# Minibinder variants against CheW

Target, CheW from Aurantimonadaceae: MLAQTFDTADLHEAAIEIIAFEIGGQQFCVRTTAVREIRGWSKSTPLPGSPHEVMGMMNLRGSIIPIVNMASKLGMAPSEPDARSAVIVAEVQSAVIGLLVDRVADILTVEAKVVQPTPEMRGSFTGGYVTGVLATAQGMICFLDLDRMFAGFTLDEEAA

Starting minibinder, 63 residues: QPPEDYIAFDKNGKIIDVSSGKIASDLLKRVLKKARAGKKLSRAQKRLLAIYFEFNPQDLNLQ

Folding the sequences together gives this model.
């Protein structure tokens, strides 16, 4: 779904709704259609044997959801979570993943046509995770491709 | 345990529930600051306000 959000055909949707958030001083976003909820951060219990970017698990109404440090996932210098930190609970294909971000910046409705595509270049820092950009008065917001970011992410044994 | 601080969405990406917690309050303050500055609110920002004040009508008078 989200991996194909900004080609010419998508411009006929007229408007898209996004959650903008900050990681390492940069702004990113995802479409709200990928988001189940946004929650405040609270400490989680680390799970031994999990990938380094998995900080722990949270209990969401009886379901155990992994919390991923998005700075670590993007290869940025991790910062410690604080009172402004948030968990974006996203549905990525067949999995529900909590995305730990430094703060929620805004909720916006934008026209798809104002989103500029990311140039198709090998060697992008994001590993191809950014599929589009939006210029704002406060800077650039990068659209994340959660399907690509979490391709092959195995949750069967750790999400139970 | 105290009410969770959250904003919830339906499968079409529309806000359906907002708690009276820090996340909602911080976003609400930013949206109100935009409105007071005469800036245009997005549809999502208008919906955030509508849902929040539906569940917290007492806060409407603090604008």
């Amino acid at each position: 779904m989200l991996a194909q959000t900004f080609d010419t055909a998508d411009l006929h949707e007229a408007a898209i709704e996004i959650i903008a958030f900050e990681i390492g001083g940069q702004q990113f976003c995802v479409r709200t259609t990928a988001v189940r909820e946004i929650r405040g951060w609270s400490k989680s219990t680390p799970l031994p044997g999990s990938p380094h970017e998995v900080m722990g698990m949270m209990n969401l109404r009886g379901s155990i959801i992994p919390i991923v440090n998005m700075a670590s996932k993007l290869g940025m210098a991790p910062s410690e979570p604080d009172a402004r930190s948030a968990v974006i609970v996203a549905e990525v294909q067949s999995a529900v993943i909590g995305l730990l971000v430094d703060r929620v910046a805004d909720i916006l409705t934008v026209e798809a046509k104002v989103v500029q595509p990311t140039p198709e270049m090998r060697g992008s820092f994001t590993g191809g995770y950014v599929t589009g950009v939006l210029a704002t008065a406060q800077g650039m917001i990068c659209f994340l491709d959660l399907d690509r970011m979490f391709a092959g992410f195995t949750l069967d044994e750790e999400a139970a | 345990q105290p009410p969770e601080d959250y904003i919830a969405f339906d499968k079409n990406g529309k806000i359906i529930d907002v708690s009276s917690g820090k996340i909602a309050s911080d976003l609400l303050k930013r949206v109100l600051k935009k409105a007071r500055a005469g800036k245009k609110l997005s549809r999502a920002q208008k919906r955030l306000l509508a849902i929040y004040f539906e569940f917290n009508p007492q806060d409407l008078n603090l604008q």

The site centred on two stretches of CheW, T32 to G40 and R103 to T109, both largely strand, with E17, I19, A83 and A86 nearby. The binder's first strand paired with the former stretch, while its two helices lay against the latter. All structures and binding outcomes described here were computed predictions, with no experimental measurements behind them.

Each variant was made from, and compared with, the best design up to that point, called the working design. Below, residues marked "target" or "CheW" belong to the target, and all others to the binder.

## The first strand and its surroundings

I7G+Q45S shortened residues on both sides of the site. I7 had shared a backbone hydrogen bond with target I38, while Q45 had hydrogen-bonded to target D106 and to the backbone of target I107, against which it also packed. Predicted binding was greatly reduced, and the binder could not be placed reliably. Glycine may have loosened the strand and serine may have been too short to reach, but the two effects were not separated.

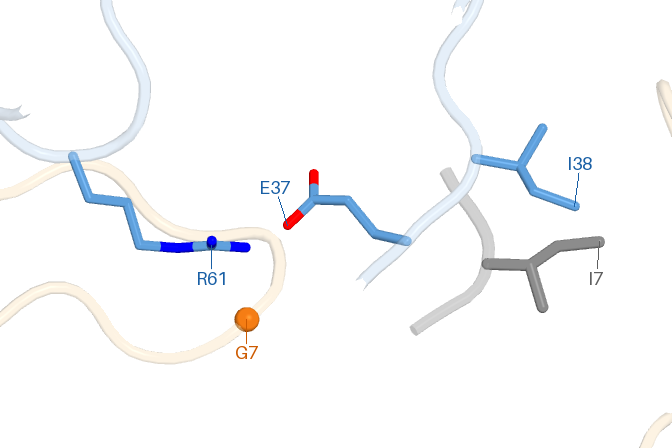
I7G overlaid on the earlier pose near target E37, I38 and R61, with the old side chain gray, the new one orange and target residues blue. Dashes in these pictures mark polar contacts in a single prediction; the text follows the consensus of the predictions, so the two can differ.

D10M changed a loop residue just past the strand that had only grazed target V35. The predicted effect was strongly negative, and no dependable binding mode emerged. So slight a contact did not explain this; the aspartate may have helped to shape the binder's own turn.

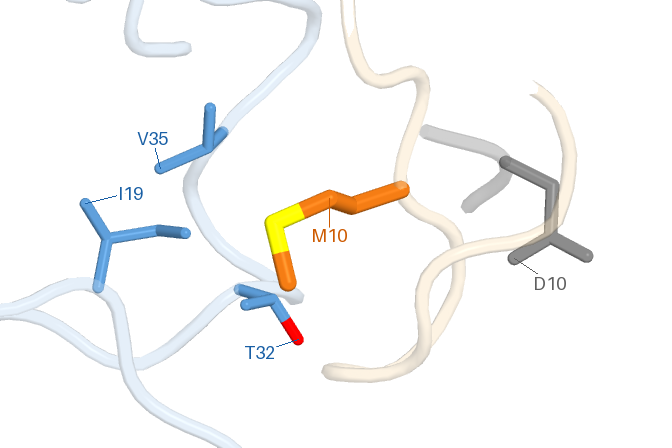
D10M overlaid on the earlier pose beside target I19, T32 and V35.

In E4K+K22P, the original glutamate had formed a salt bridge with target R39, and the lysine had rested on target A83 and the similarly charged R84. Predicted binding was essentially unchanged, and the edits were not kept. K4 made no lasting contact, P22 brushed target A83, and I23 gained packing on target A86. Both positions seemed peripheral, although losing an attraction and a repulsion together could have cancelled out.

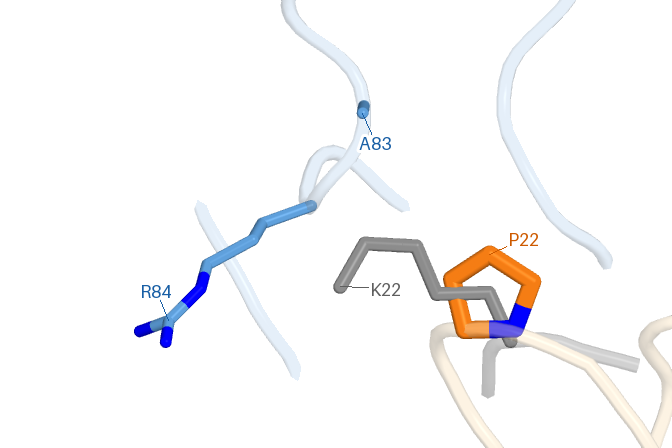
K22P next to target A83 and R84.

D5Y+F9N altered two strand residues. D5 had paired through its backbone with target G40. F9 had done likewise with target R36, while packing among CheW I19, T32, V35 to I38, and I107. The variant underperformed badly in silico and had no trustworthy pose. Replacing the large ring with a small polar amide was a likely cause, though D5Y could have contributed.

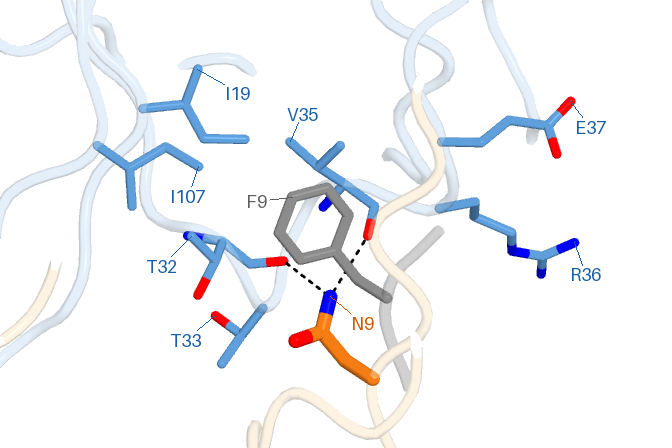
F9N among target I19, T32, V35, R36, E37 and I107.

I15K+L27E put charges where I15 had touched target I107 and L27 had touched target V104 and D106. Predicted binding was sharply reduced, leaving the arrangement of the complex uncertain. Burying charges against nonpolar side chains was probably costly, and target D106 may also have repelled E27.

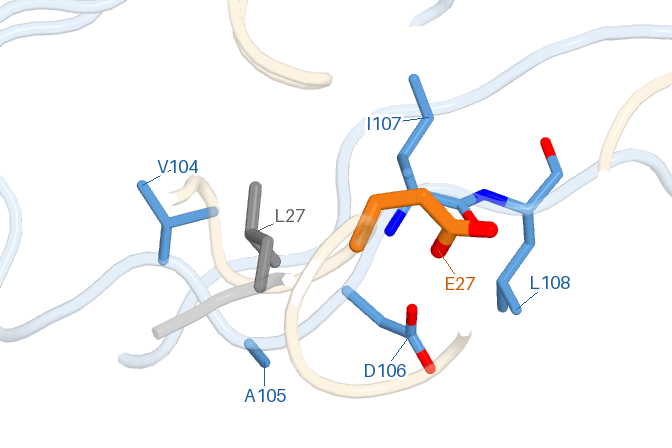
L27E overlaid on the earlier pose along target V104 to L108.

D5F+I15S replaced the strand residue paired with target G40 and the loop residue lying against target I107. The predicted effect was again strongly negative, with no reliable placement. As in the preceding variant, a polar residue at position 15 may have weakened the nonpolar contact, but neither variant tested that edit alone.

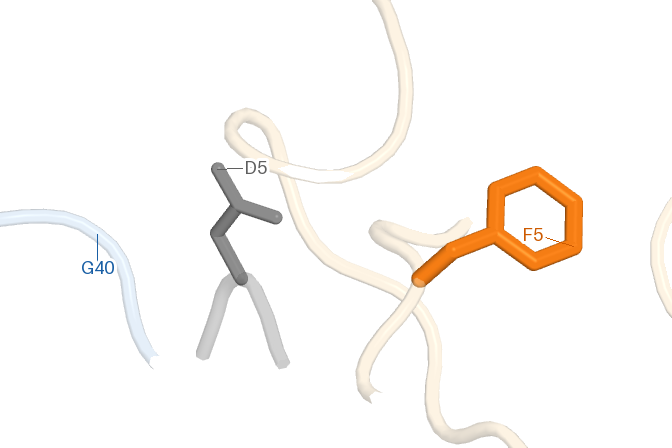
D5F overlaid on the earlier pose beside target G40.

## Where the first helix meets the paired strands

I23M changed a residue of the first helix that had packed only against target G40. Predicted binding was greatly improved, and this became the working design. M23 reached target I38, R39 and V104, linking both stretches of the site, probably because its longer, unbranched side chain could bend into the space between them. Elsewhere, D5 gained packing against target G40, and K22 lost its contact with the like-charged target R84.

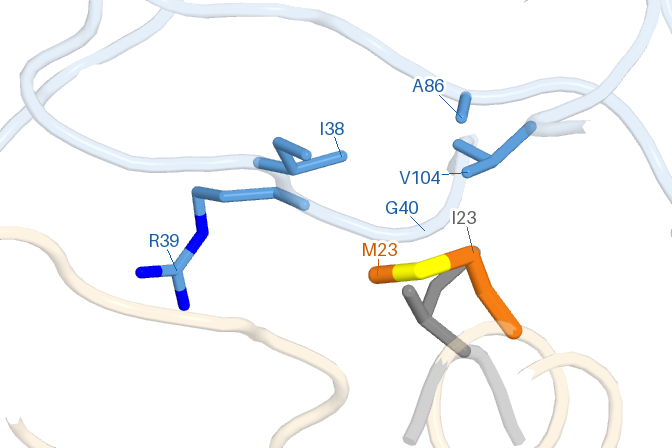
I23M with target I38, R39, G40, A86 and V104.

E4H+I7Q replaced the salt-bridge partner of target R39 and the backbone partner of target I38. It underperformed the working design by a wide margin in silico, and no convincing complex formed. Because the salt bridge had been lost earlier without apparent cost, suspicion fell on I7Q: a branched, nonpolar residue may have suited this strand better than glutamine.

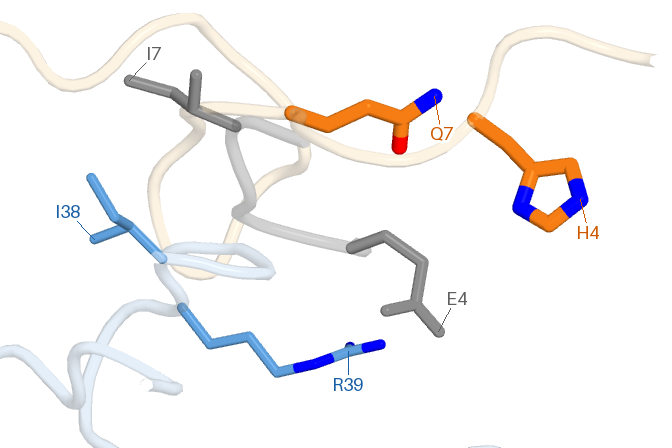
E4H and I7Q opposite target I38 and R39.

F9I+M23W shrank one nonpolar residue and enlarged another. F9 had contacted target I19, T32 and V35 to I38, and M23 had contacted target I38, R39 and V104. Predicted binding was greatly reduced. I9 kept the backbone bond to target R36 but packed only against target T32 and V35, while W23 met target I38, G40 and V104. The E4 salt bridge also disappeared. Isoleucine probably underfilled the space left by the ring, and tryptophan may have been too bulky for its position.

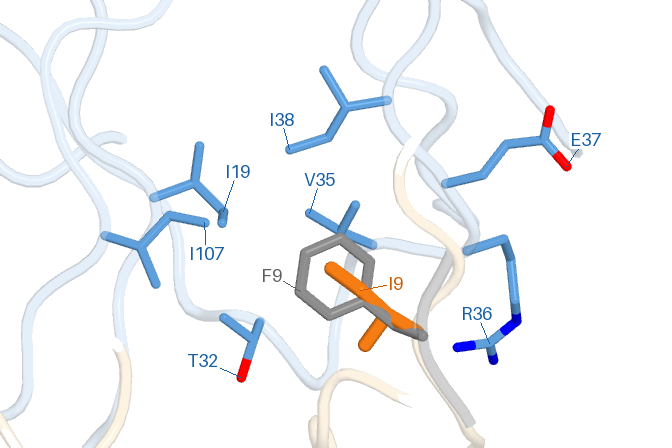
F9I among target I19, T32, V35 to I38, and I107.

## The loops and the binder's framework

S20G+L28A trimmed a loop residue and a first-helix residue, neither of which had been in steady contact with CheW. The predicted effect was positive, and both edits joined the working design. The new residues also stayed off the target, but K34 gained a salt bridge with target D106 as L27 lost its packing there. A small adjustment of the helix was plausible, though it could not be assigned to either edit.

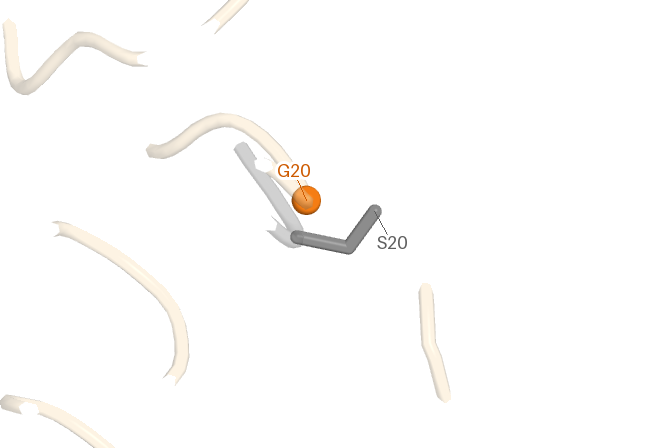
S20G, with no target residue near enough to be drawn.

G13L added a side chain to a loop residue whose backbone had hydrogen-bonded to target T32. Predicted binding was sharply reduced. L13 rested against target T33 and the hydrogen bond was gone, while K22 picked up target A83 and L27 picked up target V104. Glycine can adopt backbone angles that are unfavorable for leucine, and the turn probably depended on that freedom.

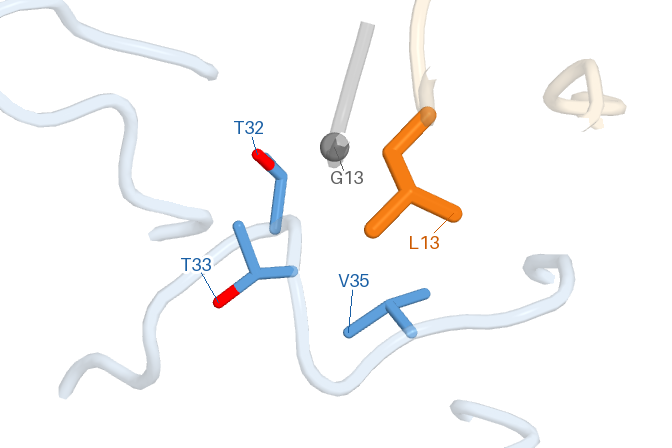
G13L near target T32, T33 and V35.

D17G+I51V edited the second strand and second helix at positions with no persistent target contact. This variant outperformed the working design in silico and replaced it. G17 and V51 made no steady contacts either, but K14 formed a salt bridge with target E17, and K22 settled against target A83. The benefit was presumably indirect, and the contacts did not show which edit produced it.

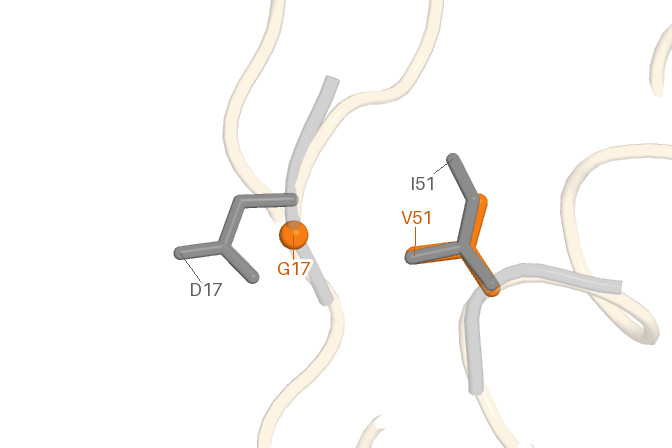
D17G and I51V, with no target residue within drawing range.

## The charged rim, the nonpolar patch and the second helix

E4K, this time alone, reversed the charge of the residue bridged to target R39. Predicted binding was about unchanged, so E4 stayed. K4 found no stable partner, while P3 packed against target R39. The salt bridge apparently contributed little, as is common for ion pairs at the edge of an interface.

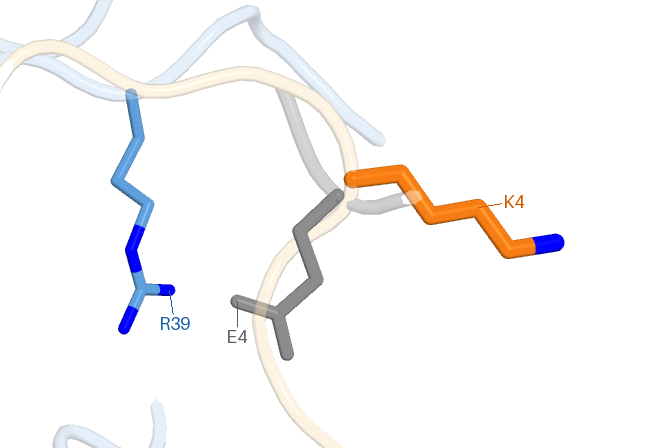
E4K beside target R39.

F9N+Q45A replaced the ring lying among target I19, T32, V35 to I38, and I107, along with the glutamine that had bonded to target D106 and touched target L108. The predicted effect was strongly negative. N9 retained only its backbone bond to target R36, and A45 scarcely reached target I107. G13, K14 and I15 lost their contacts too, despite gains at L27, S42 and A44. This suggested that F9 had helped to seat the following loop, although the share due to Q45A remained unknown.

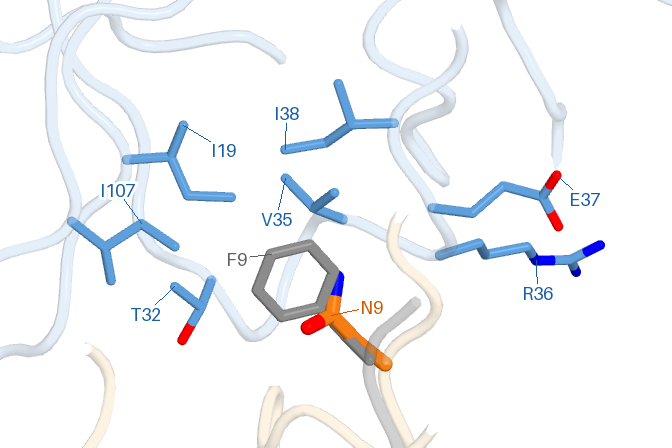
F9N with target I19, T32, V35 to I38, and I107.

R30K exchanged one positive residue for another on the first helix. R30 had hydrogen-bonded to the backbone of target V104, close to the positive target R103. The predicted effect was neutral, and R30 was retained. K30 bonded to the backbone of target A105 instead, while M23 lost target V104 and K34 lost its salt bridge. Either side chain seemed able to donate a hydrogen bond to this target strand.

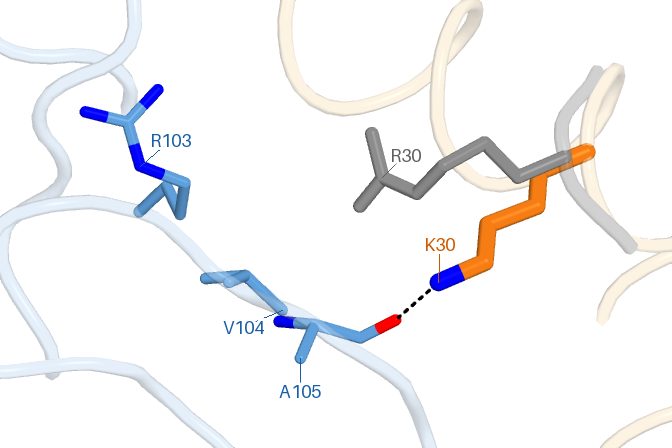
R30K along target R103, V104 and A105.

K22R altered the residue resting on target A83. It performed about as well as the working design in silico and was not carried forward. R22 only skimmed target A83, consistent with the earlier proline variant in suggesting a tolerant position.

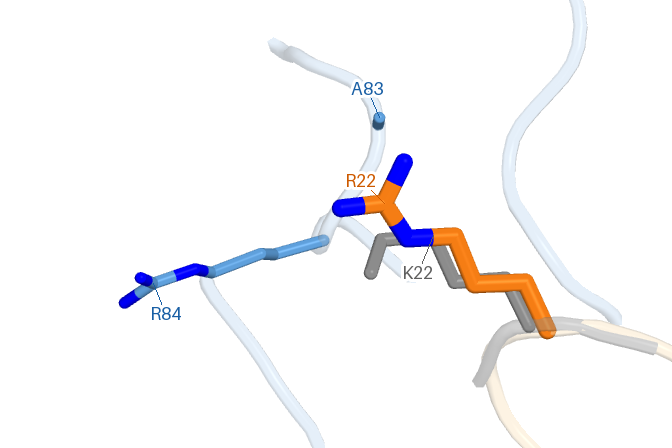
K22R near target A83 and R84.

R43K changed the start of the second helix, where arginine had lain against target T109. Predicted binding was effectively unchanged, and R43 remained. K43 made the same contact, and S42 added packing on target L108. The nonpolar stem common to lysine and arginine was probably sufficient here.

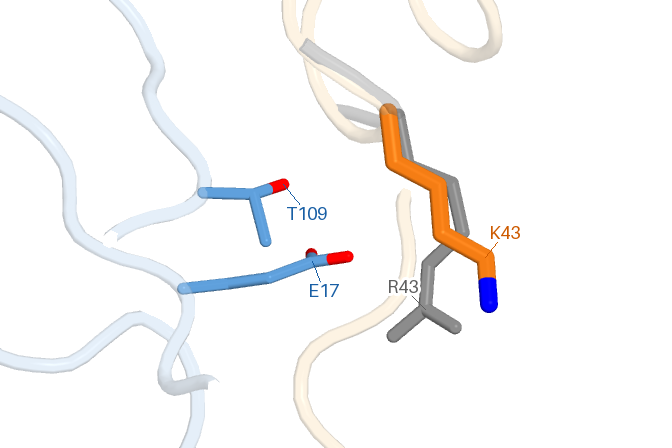
R43K with target E17 and T109.

M23I+A44S restored isoleucine where methionine had spanned target I38 to G40 and V104. It also added a hydroxyl to A44, which had fitted against target E17, I107 and L108, with a backbone hydrogen bond to target T109. Predicted binding was greatly reduced. I23 touched only target A86 and V104, whereas S44 kept most of alanine's contacts and added hydrogen bonds to target E17 and T109. The earlier result for I23M pointed to the loss of methionine as the likely cause, though burying a hydroxyl may also have carried a cost.

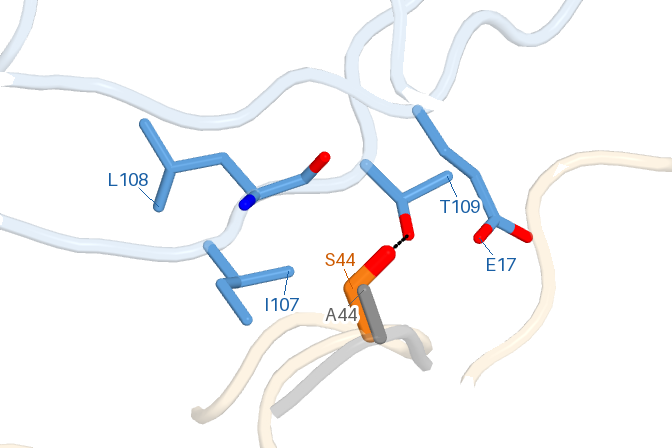
A44S among target E17, I107, L108 and T109.

## The whole interface

The best design carried D17G+S20G+I23M+L28A+I51V, and its predicted binding was greatly improved over the start, with a confidently modelled interface.

Final sequence: QPPEDYIAFDKNGKIIGVSGGKMASDLAKRVLKKARAGKKLSRAQKRLLAVYFEFNPQDLNLQ

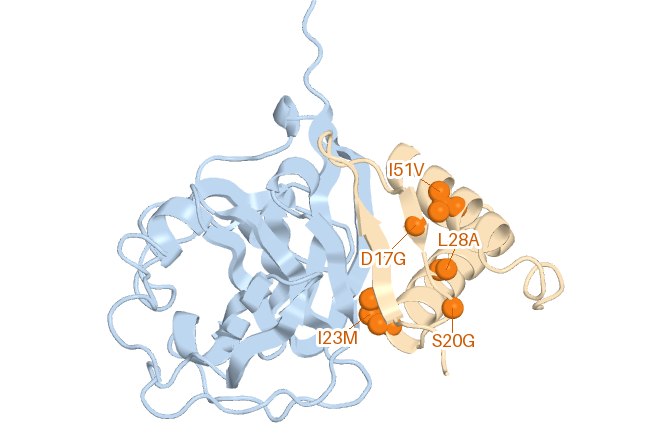
The final complex, with CheW pale blue, the binder pale orange and side chains that differ from the start as orange spheres.

The predictions favored a binder strand paired with CheW R36, I38 and G40, supported by well-fitted nonpolar side chains. The clearest preferences were a long, flexible methionine at position 23, reaching target I38 and V104, and D10 and G13 in the loop after the strand. Evidence from paired edits also favored an aromatic ring at 9, aliphatic residues at 7, 15 and 27 around target I107, and glutamine at 45 to reach target D106. A small alanine at 44 sat against target I107 to T109, and either arginine or lysine served at 30.

Positions 4, 22 and 43 tolerated substitution without predicted gain, while smaller residues away from the interface, at 17, 20, 28 and 51, helped in the pairs tried. The predictions argued against placing polar or charged groups on the nonpolar patch, shrinking F9, putting bulky residues at 10 or 13, or giving up the reach of M23, even when new hydrogen bonds appeared elsewhere.